A minibinder for a DUF6876 domain-containing protein

Target sequence: MDNMLETAQFTGSQTFTRIGFNKSIMSEGVLYVAEKMKAFWLVQDVDLYVRELAKEGKNVNFIVCHVTPDGEGATMTFEDGNDEVLKTVNVSYTDFDFSRIKGEKLTVWVQPNEFGAYTIFLPSEY

Starting binder: QTLEEIAEEYYDQAKEFIKDMDDEEAEEAEEMLENMASGRHSPEELAELMKILLSQLKEAKKKKKQ

Predicted structure:
């Protein structure tokens, strides 16, 4: 029936989940999306690309990542807090079902954490 | 050298770095490699992501030495 992901219910996060070995973490809302959409690869990609931006000297104190459908794949854009597009990545193929996301656009925010890595969370969890 | 061959070389190098990690970190690193090997990435995307991951593995090894 209605397969929409109810991301708006995530208004803050009390627990965080590691993304890999390197101390980046995701919020409860991001974990929910990753589990429902089998999209841990996407969350991992976000972390890795933000780390590359940091190594390039970009301002990564606040990153907005938008993921939108693009043919059989997706386009990922990484913007700073001033709406400057820092990087655009084309994902050649994905089974991510954008029809389950309101507006057919997944948005996550990324900020540095106290462990020298990154926290990825939903805008609703700010 | 093809992008597939480059990505495979990076994958092999990553496996070597993982051998020196403690059990918890190694399990997490293996999971990251499994996500990359899932077949969702083009050779170009995979080579780029593997290069970034290798950089992170190398940094982790240097921090343990310190």
């Amino acid at each position: 029936m209605d397969n929409m992901l109810e991301t708006a219910q995530f208004t803050g996060s009390q627990t965080f989940t590691r993304i890999g070995f390197n101390k980046s973490i995701m919020s409860e809302g991001v974990l929910y999306v990753a589990e429902k959409m089998k999209a841990f690869w996407l969350v991992q990609d976000v972390d890795l690309y933000v780390r590359e931006l940091a190594k390039e000297g970009k301002n990564v104190n606040f990153i907005v990542c938008h993921v939108t459908p693009d043919g059989e794949g997706a386009t990922m854009t990484f913007e700073d807090g001033n709406d400057e597009v820092l990087k655009t990545v084309n994902v050649s193929y994905t089974d991510f079902d954008f029809s389950r996301i309101k507006g057919e656009k997944l948005t996550v925010w990324v900020q540095p954490n106290e462990f020298g890595a990154y926290t990825i969370f939903l805008p609703s969890e700010y | 050298q093809t992008l597939e061959e480059i990505a495979e070389e990076y994958y092999d190098q990553a496996k070597e770095f993982i051998k020196d990690m403690d059990d918890e970190e190694a399990e997490e690193a293996e999971e990251m490699l499994e996500n990359m090997a899932s077949g969702r990435h083009s050779p170009e995307e995979l080579a780029e992501l593997m290069k970034i991951l290798l950089s992170q593995l190398k940094e982790a090894k240097k921090k343990k030495k310190q």

All structures and binding outcomes here are in silico predictions, not measurements.

Round 1. With tryptophan in place of the binder's Met21 and lysine in place of Leu49, predicted recognition of the target is far poorer than in the starting design, which remains the baseline. Trp21 touches target Phe21 as methionine did. Lys49 forms a salt bridge with target Asp45 but loses leucine's contact with target Tyr49. Burying a charge may be costly here, though the two swaps cannot be separated.

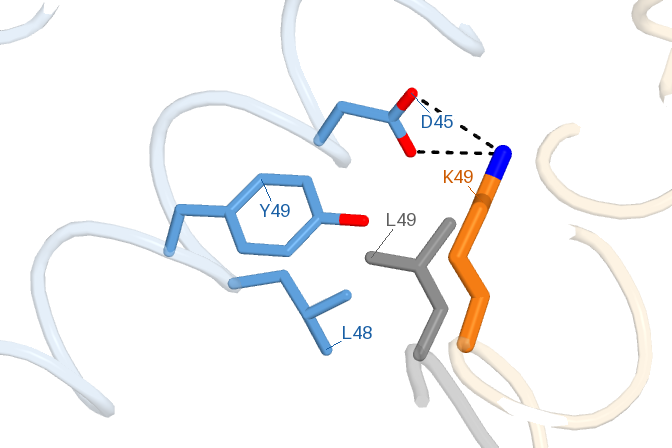
Lysine in place of Leu49 near target Asp45, Leu48 and Tyr49, with the old side chain gray, the new one orange and target residues blue. The close-ups each come from a single predicted structure, whose polar contacts are dashed; the text counts only contacts that most of the models share.

Round 2. Serine goes in place of Glu31 and isoleucine in place of Met32, and predicted binding is enhanced. In the binder's second helix, Glu31 only grazed target Gln44, whereas Ser31 hydrogen-bonds to it. Ile32 keeps contact with target Phe21 and Gln44, giving up Gly20 and a backbone hydrogen bond to Gln44. A short polar group beside a compact hydrophobe seems to suit this patch. Both swaps enter the baseline.

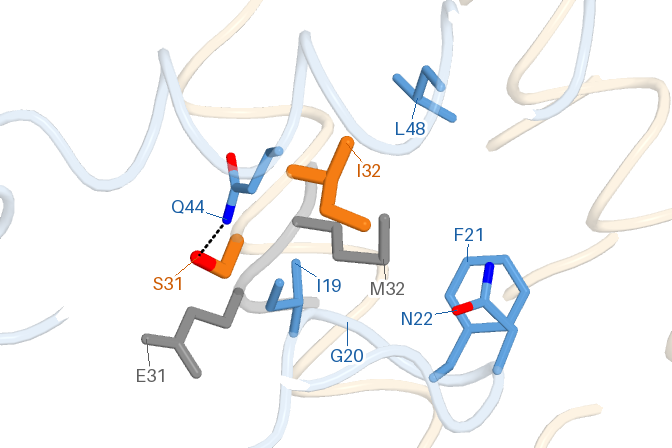
Serine in place of Glu31 and isoleucine in place of Met32, near target Phe21 and Gln44.

Round 3. The binder bearing asparagine in place of His41 is predicted to engage the target far less tightly than the baseline does. From the loop between the second and third helices, histidine hydrogen-bonds to target Asp45 and rests against Val91. Asparagine holds no lasting contact, probably because it lacks the ring's reach and flat surface.

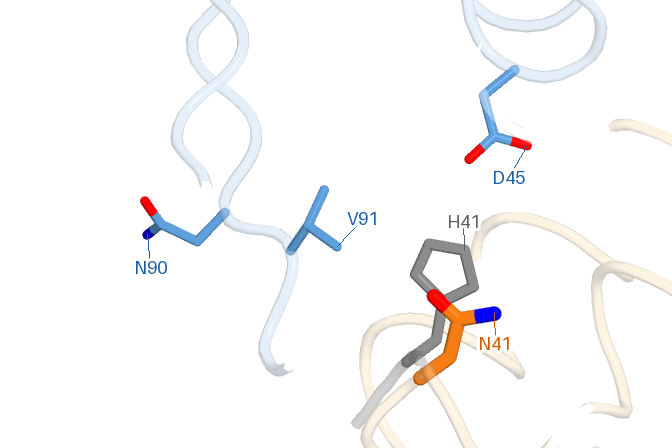
Asparagine in place of His41, near target Asp45, Asn90 and Val91.

Round 4. Glycine in place of Glu48 with valine in place of Leu49 is predicted to bind much more loosely than the baseline. In the third helix, Glu48 paired with target Lys87 and touched Tyr49, while the binder's Leu49 lay against target Asp45, Leu48 and Tyr49. The variant has no reliable pose to inspect. Both replacements are smaller and less favorable in a helix, so either could be responsible.

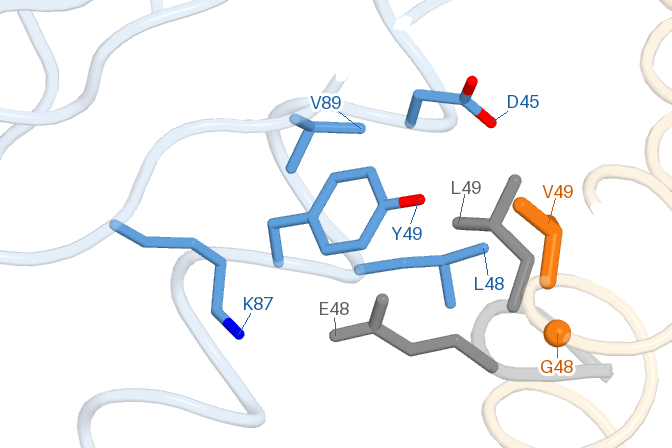
Glycine in place of Glu48 and valine in place of Leu49, near target Leu48, Tyr49 and Lys87.

Round 5. In the variant with glutamine in place of Leu53, modelled recognition is far poorer than in the baseline. Leu53 is one of several binder side chains around target Phe21. The new complex cannot be placed with confidence, but an amide is plausibly a poor substitute in this hydrophobic cluster.

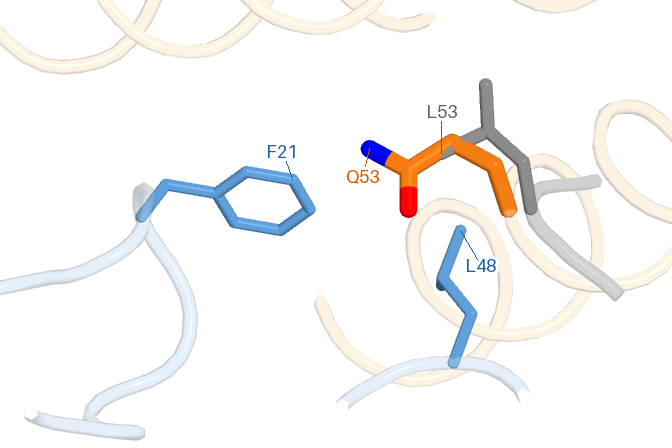
Glutamine in place of Leu53, near target Phe21 and Leu48.

Round 6. Valine goes in place of Arg40 and lysine in place of Glu45; predicted binding is greatly diminished. The binder's Arg40 lay against target Trp41 and Tyr93, with backbone-to-backbone hydrogen bonds to Ser92 and Tyr93. Its Glu45 touched target Asn90 through Ser92 and hydrogen-bonded to that serine. No dependable pose emerges, perhaps because shortening one residue and reversing the other's charge disturbs both holds on this stretch.

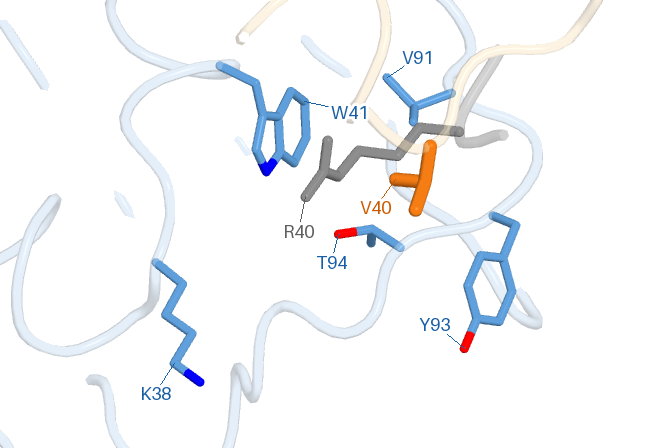
Valine in place of Arg40, near target Trp41, Val91 and Tyr93.

Round 7. The binder bearing methionine in place of Ile32 is expected to engage the target less tightly than the baseline does. Methionine recovers its contact with target Gly20 and its backbone bond to Gln44, but the binder's Ser31 loses its own bond to Gln44. This reversal shows that isoleucine contributes when Ser31 is present, perhaps because its less flexible side chain helps position the serine.

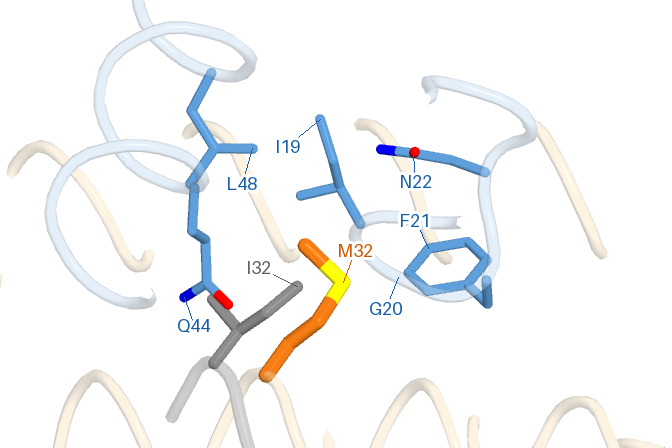
Methionine in place of Ile32, near target Gly20, Phe21 and Gln44.

Round 8. Tyrosine in place of Leu49 gives a complex predicted to be far looser than the baseline. Tyrosine keeps leucine's target partners and adds a hydrogen bond to target Asp45, while the binder's His41 loses its bond to that same aspartate. The larger ring may crowd the site and displace a more useful interaction.

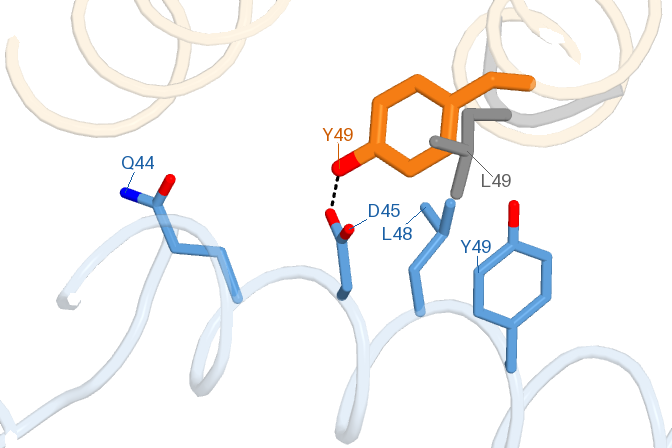
Tyrosine in place of Leu49, near target Asp45, Leu48 and Tyr49.

Round 9. With aspartate in place of Leu57, predicted recognition is much poorer than in the baseline. Leu57, a helical turn beyond Leu53, also presses against target Phe21. The variant's pose is too uncertain to read, but a carboxylate would probably pay heavily for shedding water beside that ring.

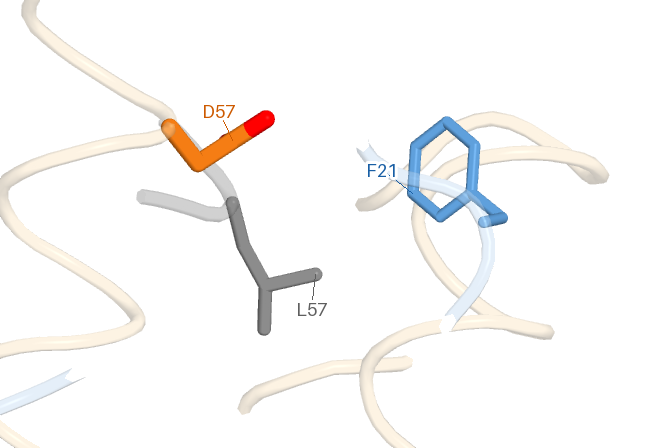
Aspartate in place of Leu57, near target Phe21.

Round 10. Aspartate goes in place of Ser55, and computed binding is enhanced. Serine's hydrogen bond to target Lys55 becomes a salt bridge. The new charge also sits near target Glu52, but attraction to the lysine apparently outweighs that repulsion. Asp55 joins Ser31 and Ile32 in the baseline.

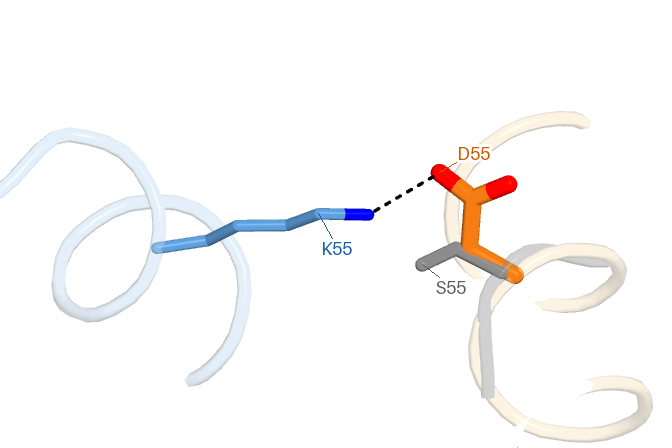
Aspartate in place of Ser55, near target Lys55.

Round 11. The binder bearing tyrosine in place of Asn35 and phenylalanine in place of Arg40 is predicted to engage the target far less tightly than the baseline does. Tyr35 spreads over target Phe40, Trp41 and Gln44 but lacks asparagine's hydrogen bond to Gln44. The binder's Phe40 touches only target Tyr93, and arginine's backbone bonds are gone. Added aromatic surface seems not to repay these losses, though neither swap is tested alone.

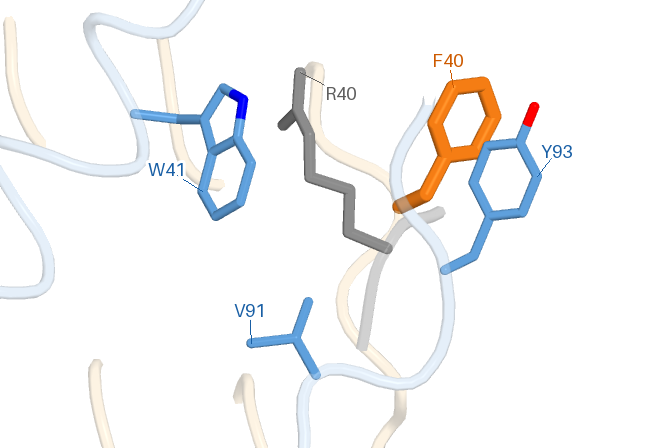
Phenylalanine in place of Arg40, near target Trp41, Val91 and Tyr93.

Round 12. Leucine in place of Gln56 is expected to bind far more loosely than the baseline. Both side chains touch target Phe21 and Arg51, but only glutamine hydrogen-bonds to target Asn22 and Arg51. This edge of the hydrophobic cluster appears to need a polar tip.

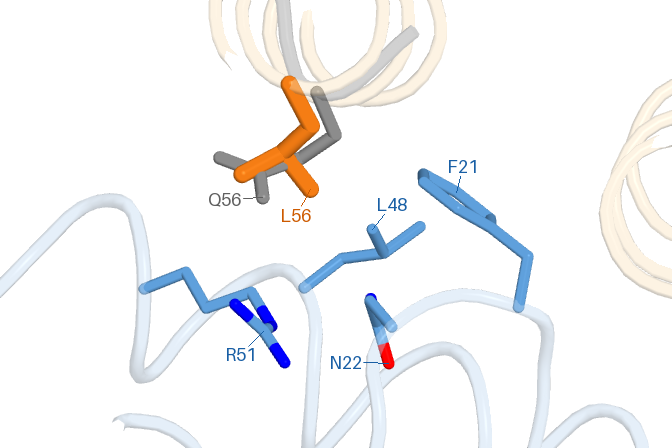
Leucine in place of Gln56, near target Phe21, Asn22 and Arg51.

Round 13. In the variant with proline in place of Ser42, predicted recognition is about equal to the baseline's. This loop serine only brushed target Ser92, and proline meets Asn90 instead. The binder's Asn35 gains hydrogen bonds to target Trp41 and Asp45, while its Arg40 lets go of Tyr93. The changes may offset each other, and Ser42 stays.

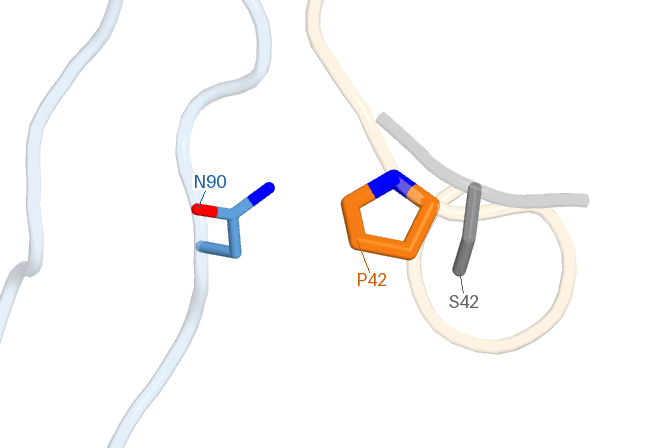
Proline in place of Ser42 near target Asn90, with the old binder laid onto the new pose.

Round 14. Glutamine goes in place of Ser42; modelled binding is sharply diminished. Gln42 gains contact and a backbone hydrogen bond with target Ser92, but the binder's Glu45 loses its bond to that residue's backbone and its packing against Val91 and Ser92. Unlike compact proline, glutamine may compete with Glu45 for the site.

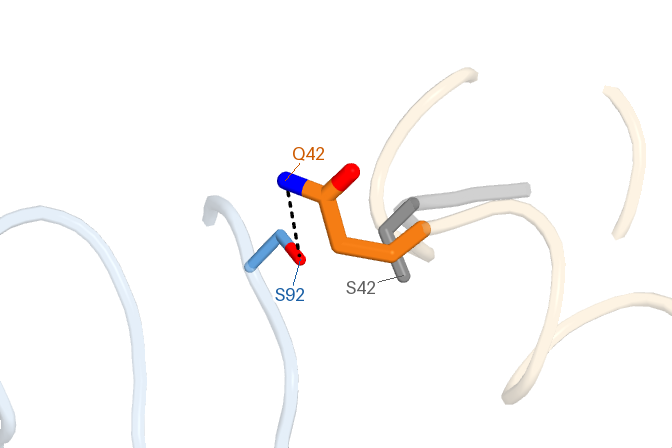
Glutamine in place of Ser42, near target Ser92.

Round 15. The binder bearing lysine in place of Arg40 is predicted to engage the target much less tightly than the baseline does. Lysine still touches target Trp41 but loses Val91, Tyr93 and the backbone bonds to Ser92 and Tyr93. Positive charge alone is not enough, and arginine's length and flat guanidinium group may be what seats the loop.

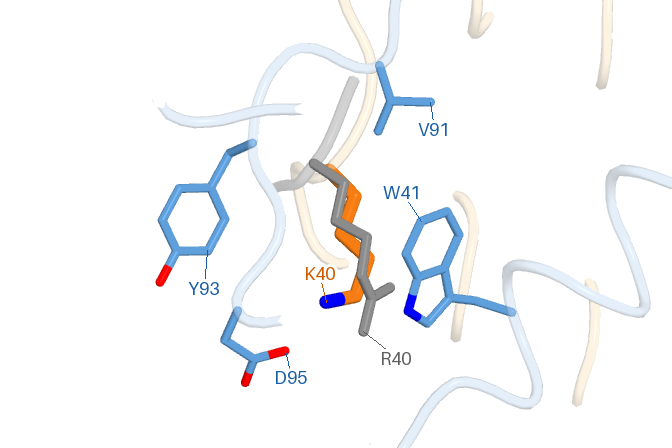
Lysine in place of Arg40, near target Trp41, Val91 and Tyr93.

Round 16. Aspartate in place of Glu25 is probably indistinguishable from the baseline in predicted binding. It keeps glutamate's contact with target Phe21 and adds a salt bridge to target Arg18. That pair may be too exposed to water to add much, and Glu25 is retained.

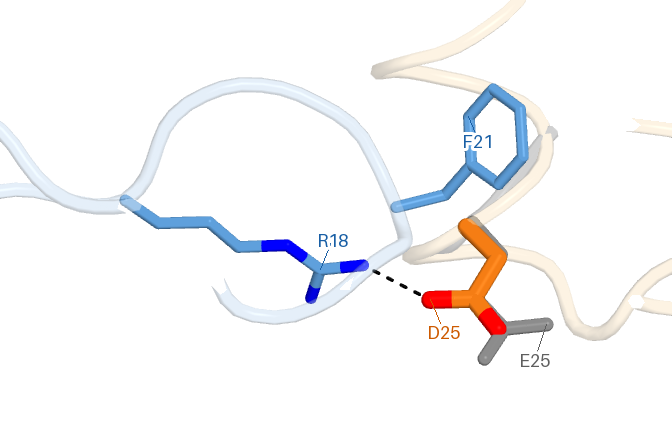
Aspartate in place of Glu25, near target Arg18 and Phe21.

Round 17. With aspartate in place of Glu45 and phenylalanine in place of Leu49, computed recognition is poorer than in the baseline. The pose shifts: the binder's Asp45 leaves target Ser92 for Tyr49 and comes near the like-charged Glu52. Phe49 trades target Asp45 for Glu52, and the binder's Arg40 loses its backbone bonds. The shorter acid, the bulkier ring or both could drive the move.

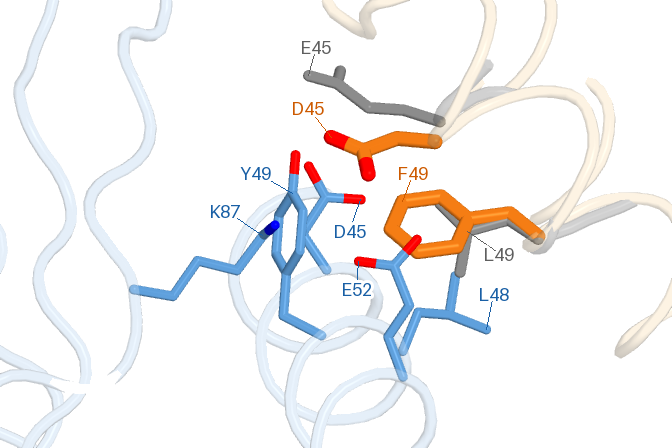
Aspartate in place of Glu45 and phenylalanine in place of Leu49 near target Tyr49 and Glu52, with the old binder laid onto the new pose.

Round 18. Leucine goes in place of Ile32 and methionine in place of Glu48, and predicted binding is greatly diminished. Leu32 keeps isoleucine's partners and adds target Gly20. Met48 still touches target Tyr49 but cannot form glutamate's salt bridge with Lys87. That loss is a plausible cause, although round 7 suggests that replacing isoleucine carries its own cost.

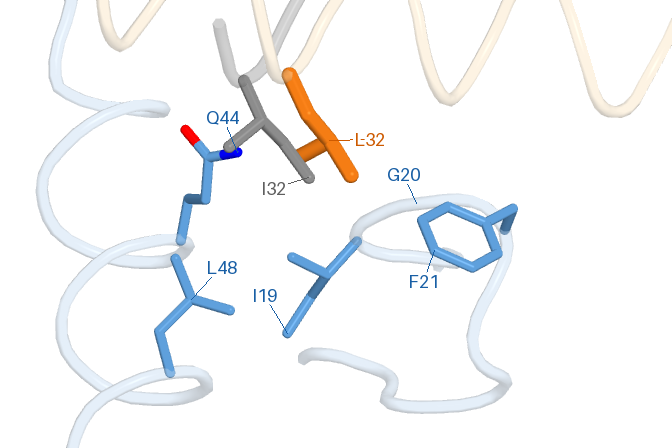
Leucine in place of Ile32, near target Gly20, Phe21 and Gln44.

Round 19. The binder bearing glutamate in place of Ala29 and arginine in place of Gln56 is expected to engage the target far less tightly than the baseline does. Glu29 adds a hydrogen bond to the backbone of target Phe21. Arg56 pairs with target Asp47 but loses glutamine's hydrogen bonds and its contact with Phe21, from which the binder's Ile32 and Leu53 also separate. The two larger, charged residues seem to open up the hydrophobic cluster.

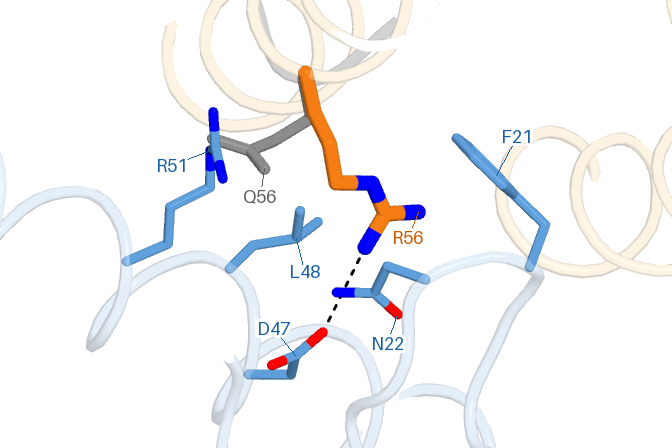
Arginine in place of Gln56, near target Phe21, Asn22, Asp47 and Arg51.

The best design overall is the round 10 baseline, carrying Ser31, Ile32 and Asp55. It is predicted to bind far better than the starting design, with a confidently modelled interface.

Final binder: QTLEEIAEEYYDQAKEFIKDMDDEEAEEAESILENMASGRHSPEELAELMKILLDQLKEAKKKKKQ

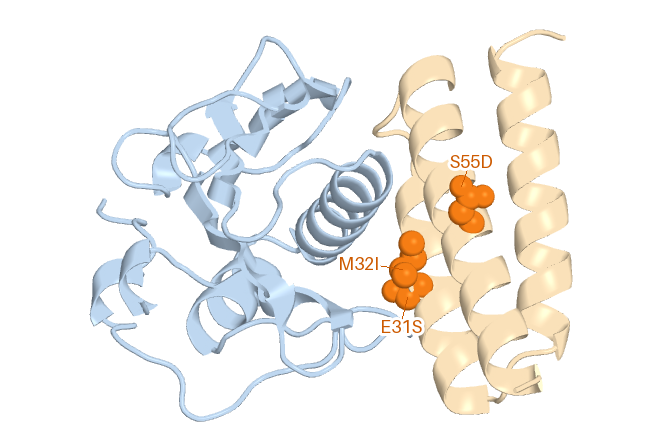
The final complex, with the target pale blue, the binder pale orange and side chains that differ from the start as orange spheres.

The predictions favor a hydrophobic cradle for target Phe21, including the binder's Ile32, Leu53 and Leu57, with Gln56 supplying hydrogen bonds at its edge. On the target's helical face, they favor the small polar Ser31 and Asn35 toward Gln44, His41 toward Asp45, and a medium-sized aliphatic Leu49 against target Leu48 and Tyr49. The binder's Arg40 and Glu45 hold the target's stretch from Asn90 to Tyr93, where length and shape seem to matter as well as charge. Acids at binder positions 48 and 55 complement target Lys87 and Lys55, although only Asp55 is tested alone.

The predictions disfavor polar replacements for the leucines around target Phe21, aromatic bulk at binder position 49, and even conservative swaps at 40 and 41. Position 25 accepts either acid, and position 42 accepts serine or proline but not glutamine. A new hydrogen bond or salt bridge is best avoided when it displaces a neighbor's hold on the target.